The target was the bacterial large ribosomal subunit protein bL21: MKQAVIKIGGSQLLVEEGKLYTIDRIQGRKDEKIKIDQVLAFISADEVKIGKPVLKGISLEGVVVDQIQGEKKMIYKYRAKSRYRRKSGYRSLKTKIKINKIQEE

The starting design was a helical minibinder of 86 residues: SEAEELMAQIEAALEEHRALIEQMDPETKRPGRKLRRAYLRHYEDLRARYRAGEDVVEFLRILLALGGVAKKELERMLAESRRRAQ

A model of the two together, with the target as the first chain:
Amino acid sequence: MKQAVIKIGGSQLLVEEGKLYTIDRIQGRKDEKIKIDQVLAFISADEVKIGKPVLKGISLEGVVVDQIQGEKKMIYKYRAKSRYRRKSGYRSLKTKIKINKIQEE
Amino acid sequence: SEAEELMAQIEAALEEHRALIEQMDPETKRPGRKLRRAYLRHYEDLRARYRAGEDVVEFLRILLALGGVAKKELERMLAESRRRAQ
């Protein structure tokens, strides 16, 4: 089983081949290839590699699966002319990605 | 120093790894120990470089993060070990 620690779109996460992940919004349409900012580490069944701090020689392939809204958060807004607390729904923007392949070059 | 604090945390992670491995069945212990040895070798390298006067803080931060990754992998292996034992 191949896994890597990556940075993508300001997020750092452990990813595994064939798995889906929900991260903070990145640019891309459905099925568009994702851009991995950095690979920091690679782990296989019997091998560990760490970058200095960036690891070279590891390629990842992944795609945007969906652009979604995250968990709904309630935000109270203060209005200057009333004590009325206005409840406003707000959802963080998220991107679902799939890691198709992690490969040593 | 920050380096020494990170090294202490990595040593704690190595002990956590060892404890997880000891709970595994014999067939799972072997690959678990192999993974831990690979991680340990990176720590030993950084420790030696630190003692030689190198600034290794950034590398120690990455290795500490990898310790969490290794821990999650060992937890997965232990869960598989337990499922096979039913």

The site combined strands and loops. The target's strands supplied a largely hydrophobic surface, including V5, L14, L40, I43, V48 and I50, along with polar Q3 and Q12. Its loops contributed M1, A45, P53, acidic D46 and E47, and basic K52. The binder faced this surface with helices 2 and 3.

All complex structures were predicted, and effects on binding were judged from those models rather than measured. Each design was made from the best one so far, called the baseline, and compared with it. Below, residues belong to the binder unless marked as the target's.

The binder with A12→E was a stronger predicted hit than the starting design. Position 12 lay in helix 1, and neither side chain made steady contact with the target, so the contacts did not explain the gain. E12 was carried into the new baseline.

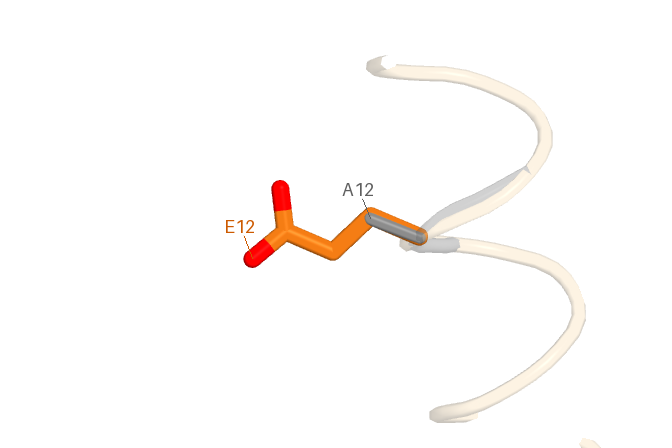
A12→E is shown with the old binder laid onto the new pose, the old side chain gray and the new one orange; target residues, blue in other close-ups, are too distant to appear. Each close-up shows one of several predicted models, with close polar atoms joined by dashes; the discussion ignores those that don't recur across predictions.

Introducing V69→Q and E73→L in helix 3 gave a decline in predicted binding. In the baseline, V69 had nestled among target M1, Q3, L14 and I43. Glutamine hydrogen-bonded to target Q3 but lost target M1, while position 73 exchanged target M1 and A45 for I43. A polar amide may have suited this greasy patch poorly, though the two substitutions could not be judged separately. Neither was kept.

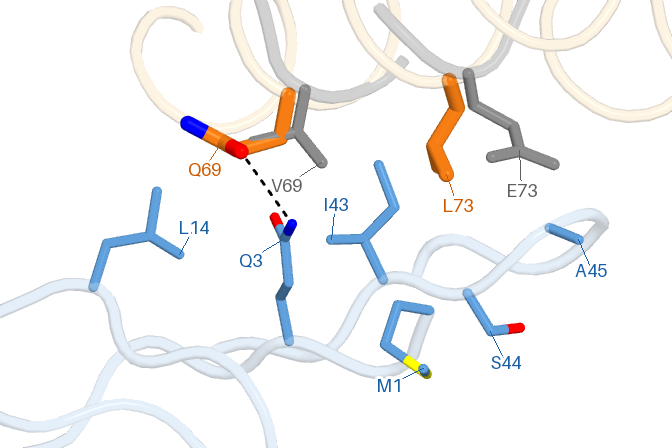
V69→Q and E73→L are shown with target M1, Q3, L14, I43, S44 and A45.

When the binder underwent K34→L, its complex was predicted to form far less readily. K34, in helix 2, had lain against target D46 and formed a salt bridge with it. With leucine, the binder could not be placed reliably on the target. Leucine offers a carboxylate no opposite charge, so the missing ion pair was the likely cause. K34 stayed.

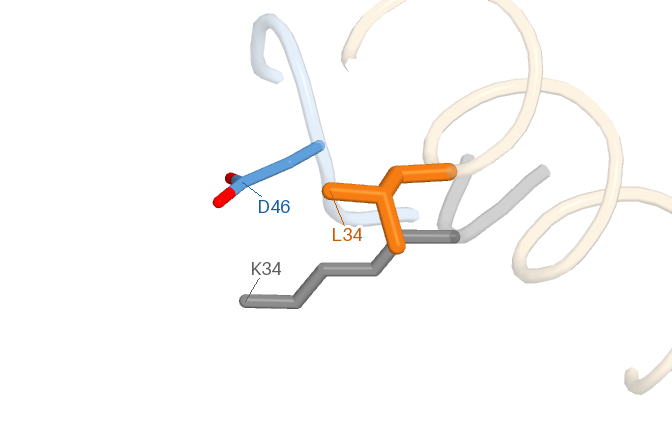
K34→L is shown beside target D46.

There was reason to expect that L63→I made binding much weaker. L63, in helix 3, had rested on target I50, and the variant had no dependable binding arrangement. Isoleucine matches leucine in size but branches closer to the backbone, which may have spoiled the fit or strained the helix. The baseline kept leucine.

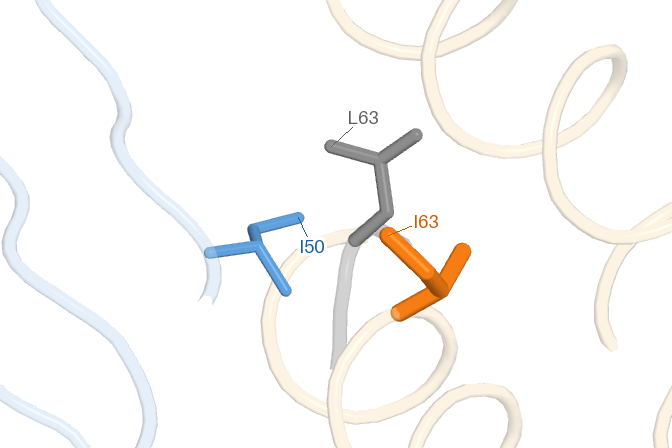
L63→I is shown beside target I50.

Following A38→Q, E58→V and V69→I, predicted binding was greatly reduced. A38 in helix 2 had sat against target V48, E58 in helix 3 had grazed target Q12, and V69 had occupied the patch around target I43. The new model was too uncertain to reveal replacement contacts or single out a cause, and all three substitutions were dropped.

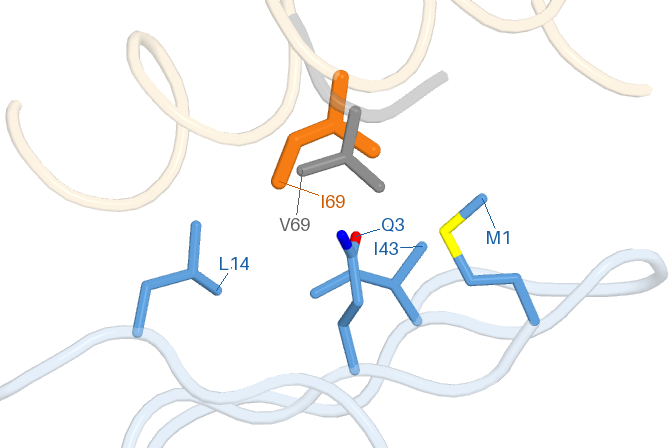
V69→I is shown with target M1, Q3, L14 and I43.

The binder with K34→N, L35→N and H42→V was a weaker predicted hit than the baseline, which stood. These helix 2 positions had supplied the salt bridge to target D46, leucine contacts with target A45 and D46, and a histidine that lay along target V48, K49 and I50 and hydrogen-bonded to the backbone of the first. No trustworthy placement emerged. Losing the lysine's charge plausibly contributed, but its share was unknown.

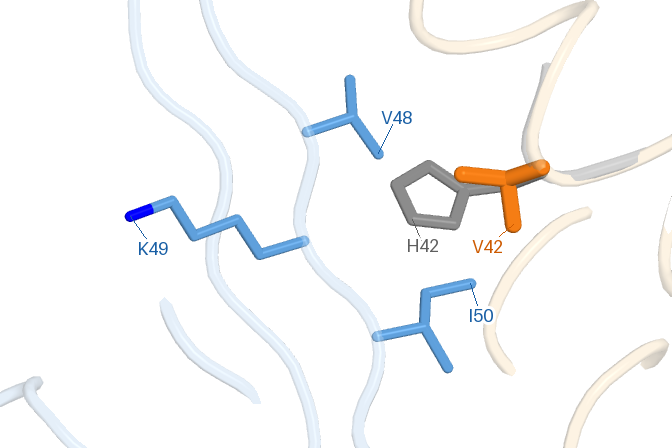
H42→V is shown with target V48, K49 and I50, with the variant laid onto the earlier design's pose.

Introducing I62→W gave a steep decline in predicted binding. I62, in helix 3, had only brushed target V5, L40 and A41, yet with tryptophan the model found no convincing complex. Light contact need not mean spare room, and the large, rigid ring probably did not fit. I62 was retained.

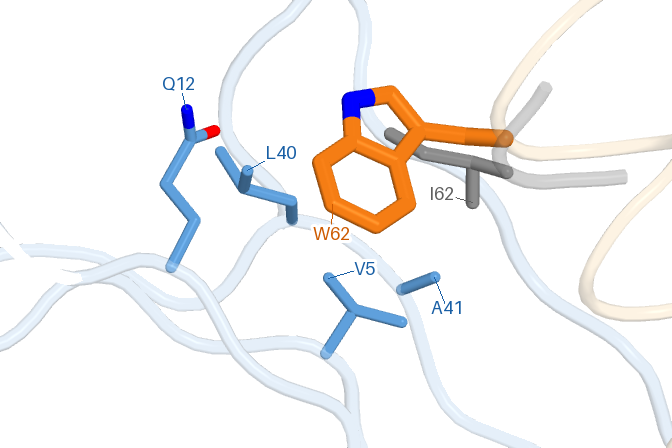
I62→W is shown with target V5, Q12, L40 and A41.

With A38→W, L63→V and E73→F, the complex was expected to form far less readily. The original residues had met target V48, target I50, and target M1 and A45, respectively; where their replacements sat was uncertain. Crowding at 38 was a possible cause, as was another side chain branched near the backbone at 63, but this design isolated neither. It was set aside.

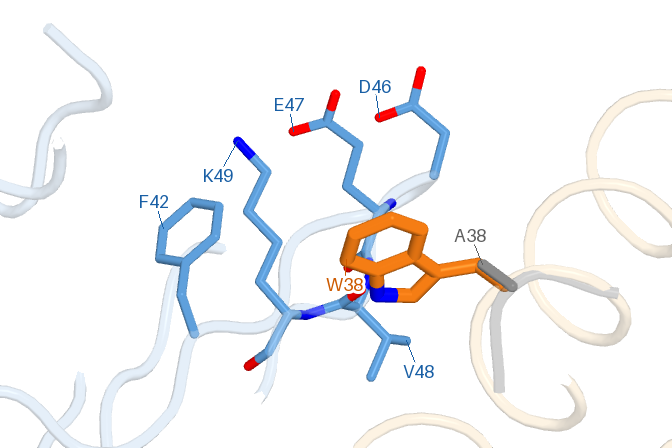
A38→W is shown with target F42, D46, E47, V48 and K49, with the variant laid onto the earlier design's pose.

There was reason to expect that A65→E with E73→Y made binding much stronger. A65, in helix 3, had lacked a steady partner, whereas glutamate reached target L14. Tyrosine kept position 73's contacts with target M1 and A45, added target S44, and hydrogen-bonded to the backbone of target M1. Either substitution could have helped by extending the interface, and both entered the baseline.

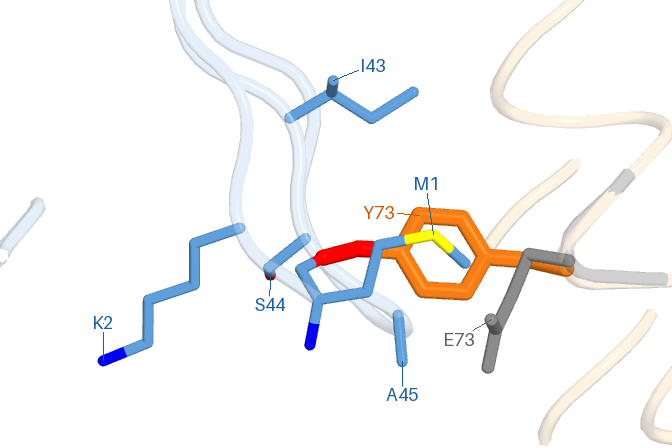
E73→Y is shown with target M1, K2, I43, S44 and A45.

Following the reversal Y73→E, predicted binding was essentially unaltered. Glutamate touched only target A45, giving up the hydrogen bond and the other contacts. The tyrosine's attractive-looking interactions therefore seemed to count for little, which pointed to A65→E as the main source of the preceding gain. The baseline remained as it was, with Y73.

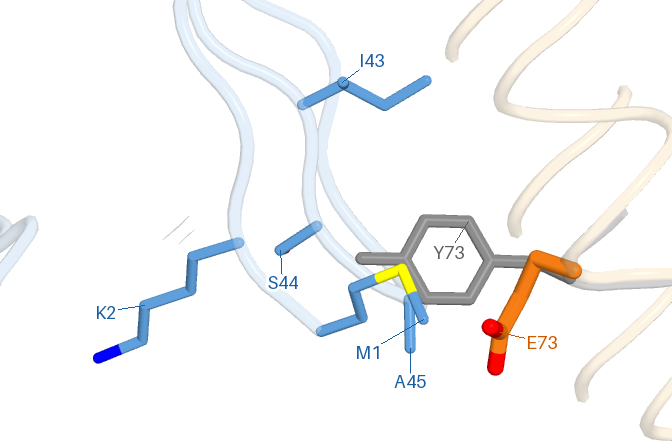
Y73→E is shown with target M1, K2, I43, S44 and A45.

The binder with K34→H and I62→G was a far weaker predicted hit than the baseline and was not kept. K34 had paired with target D46 and I62 had leaned on target L40; afterwards the binder's position was unresolved. Histidine is shorter than lysine and mostly uncharged, while glycine removes a hydrophobic side chain and loosens helices, so either could have done harm.

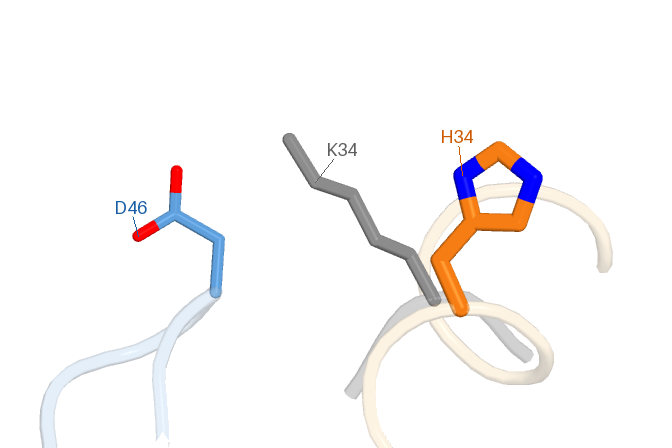
K34→H is shown beside target D46, with the variant laid onto the earlier design's pose.

Introducing H42→A, F59→Q and Y73→E gave a large improvement in predicted binding. Alanine stayed against target V48 but lost the histidine's hydrogen bond and its contacts with target K49 and I50. In helix 3, position 59 shifted from target P53 to I50, and E73 touched only target M1. Elsewhere A38, Y39 and R49 gained contacts with target E47, V48 and K52, respectively, while L66 lost target I50.

Removing bulky rings may have let helix 2 settle more closely. Because Y73→E alone had been neutral, the gain probably involved position 42, position 59 or both. All three substitutions were carried forward.

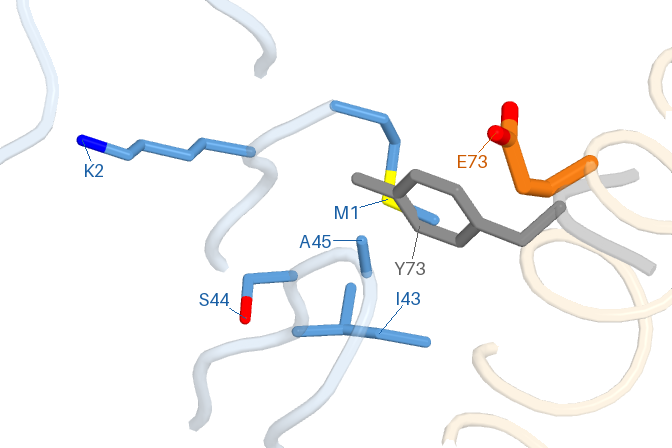
Y73→E, one of three substitutions here, is shown with target M1, K2, I43, S44 and A45.

When the binder underwent P31→M and L63→W, its complex was predicted to form less readily. P31, in helix 2, had skimmed target A45, and methionine found no steady partner. Tryptophan still met target I50, but the K34 salt bridge disappeared, as did the contacts of L35 with target A45 and A38 with target V48. The larger ring or the loss of proline may have shifted helix 2. The baseline was unchanged.

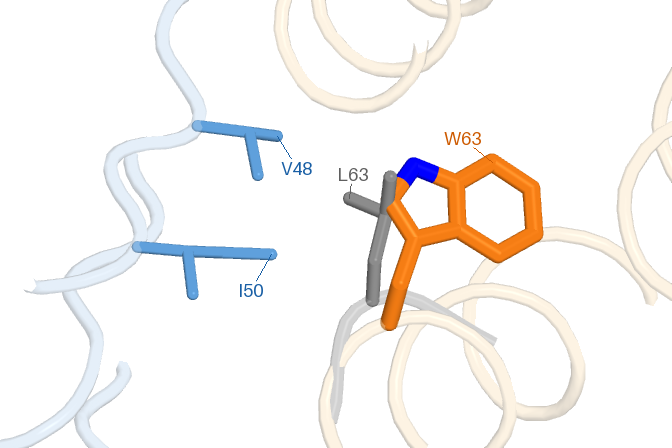
L63→W is shown with target V48 and I50.

There was reason to expect that E58→Y with V69→N made binding much weaker. Where E58 had hardly reached target Q12, tyrosine hydrogen-bonded to it and touched target L40. Asparagine hydrogen-bonded to target Q3 and met target L14, but lost valine's contact with target I43. A38 and Y39 also came off target V48, and L35 off target A45. The new hydrogen bonds apparently did not repay the lost hydrophobic packing, and neither substitution was kept.

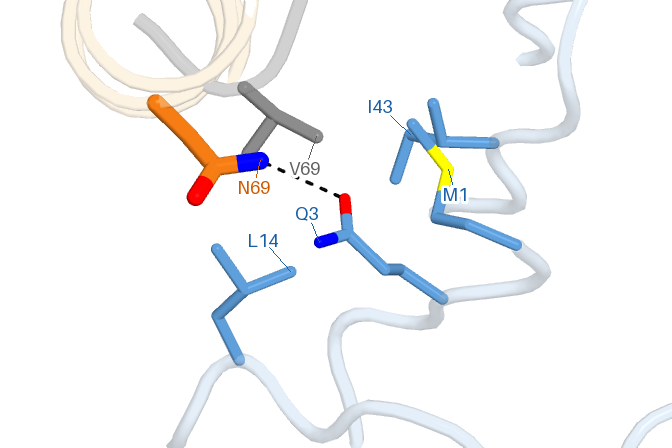
V69→N is shown with target M1, Q3, L14 and I43.

Following A38→E and L74→F, predicted binding was about the same. Glutamate touched target E47 and V48 as alanine had, although A42 lost target V48. Position 74, in helix 3, had no lasting target contact before or after. Position 38 thus seemed able to accept a longer, flexible side chain, but the baseline stayed as it was.

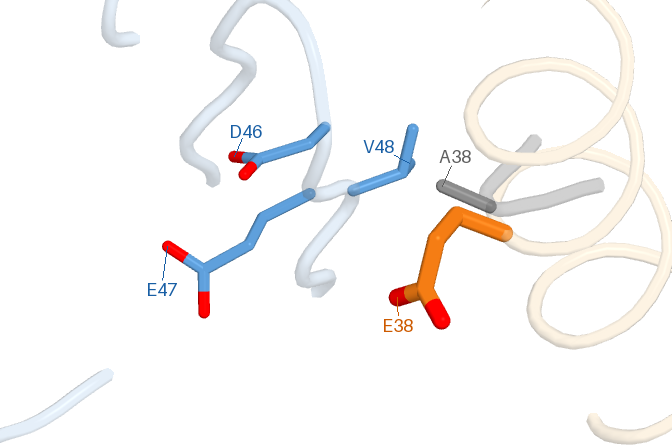
A38→E is shown with target D46, E47 and V48.

The binder with E65→N was predicted to be a comparable hit to the baseline. Asparagine only grazed target L14, where glutamate had made fuller contact, and A38 and I62 lost target V48 and V5, respectively. Neither negative charge nor close packing at 65 appeared essential in this setting. E65 remained.

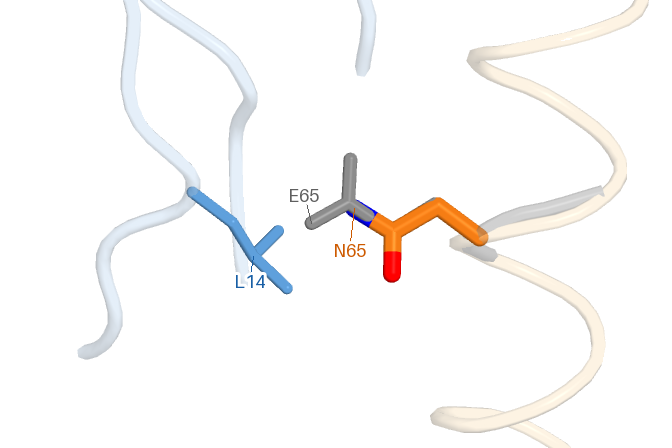
E65→N is shown beside target L14.

Introducing A38→Q and E65→T gave no real shift in predicted binding, and the baseline was retained. Glutamine preserved alanine's contacts with target E47 and V48, though A42 again lost the latter. Threonine scarcely reached target L14, which V69 now touched. This tolerance hinted that the earlier loss with A38→Q owed more to E58→V or V69→I, although the baseline had changed since.

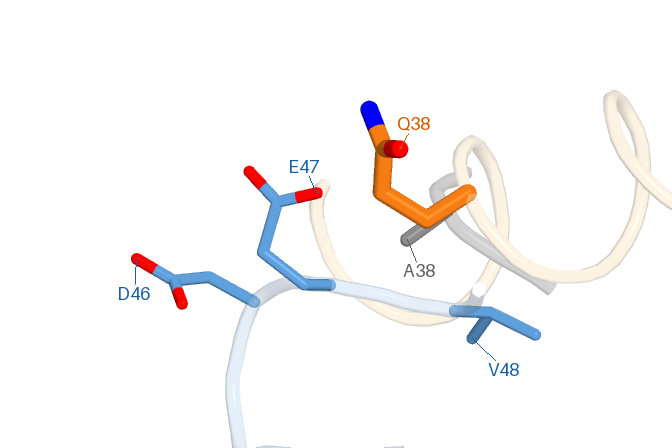
A38→Q is shown with target D46, E47 and V48.

With K34→S, L35→W and Y39→M, the complex was expected to form far less readily. Serine made only glancing contact with target D46 and no salt bridge. Position 35 moved from target A45 to V48, while methionine kept little of Y39's contact with that valine. A38, L63 and E65 also lost target V48, I50 and L14, respectively. The result fitted a need for lysine at 34, though the other substitutions could have contributed. None was kept.

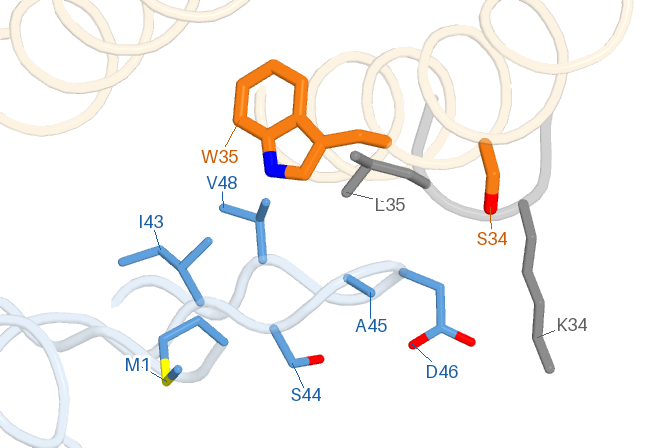
L35→W and K34→S are shown with target M1, I43, S44, A45, D46 and V48.

The best design overall carried A12→E, H42→A, F59→Q and A65→E. Its interface was modelled with confidence, and its predicted binding was far better than that of the start.

Its sequence was: SEAEELMAQIEEALEEHRALIEQMDPETKRPGRKLRRAYLRAYEDLRARYRAGEDVVEQLRILLELGGVAKKELERMLAESRRRAQ

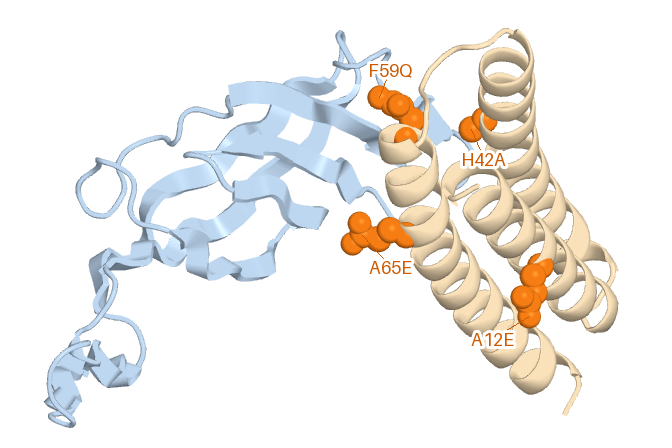
The whole final complex is shown with the target pale blue, the binder pale orange and the side chains that differ from the start as orange spheres.

On helix 2, the predictions favored lysine at 34, paired with target D46; every design that replaced it fared worse. L35 covered target A45, while A38, Y39 and A42 gathered around target V48. Position 38 also accepted glutamate or glutamine. D45 formed another salt bridge, with target K52, although the like-charged R49 lay close to that lysine. Small A42 and polar Q59, the latter against target I50, were favored as a pair.

On helix 3, the predictions favored hydrophobic side chains of the original size and shape: I62 against target V5 and L40, L63 against target I50, and V69 against target Q3 and I43. L66 also met target I43 but was never varied. Position 65, beside target L14, suited glutamate and tolerated asparagine or threonine, while 73 took glutamate or tyrosine. Away from the interface, glutamate was preferred to alanine at 12.

The clearest things to avoid were losing the charge at 34, tryptophan at 62 and isoleucine at 63. Polar amides at 69 were also disfavored, though tested only alongside other substitutions. Overall, the predictions favored keeping the salt bridge to target D46 and a close hydrophobic fit over collecting extra hydrogen bonds.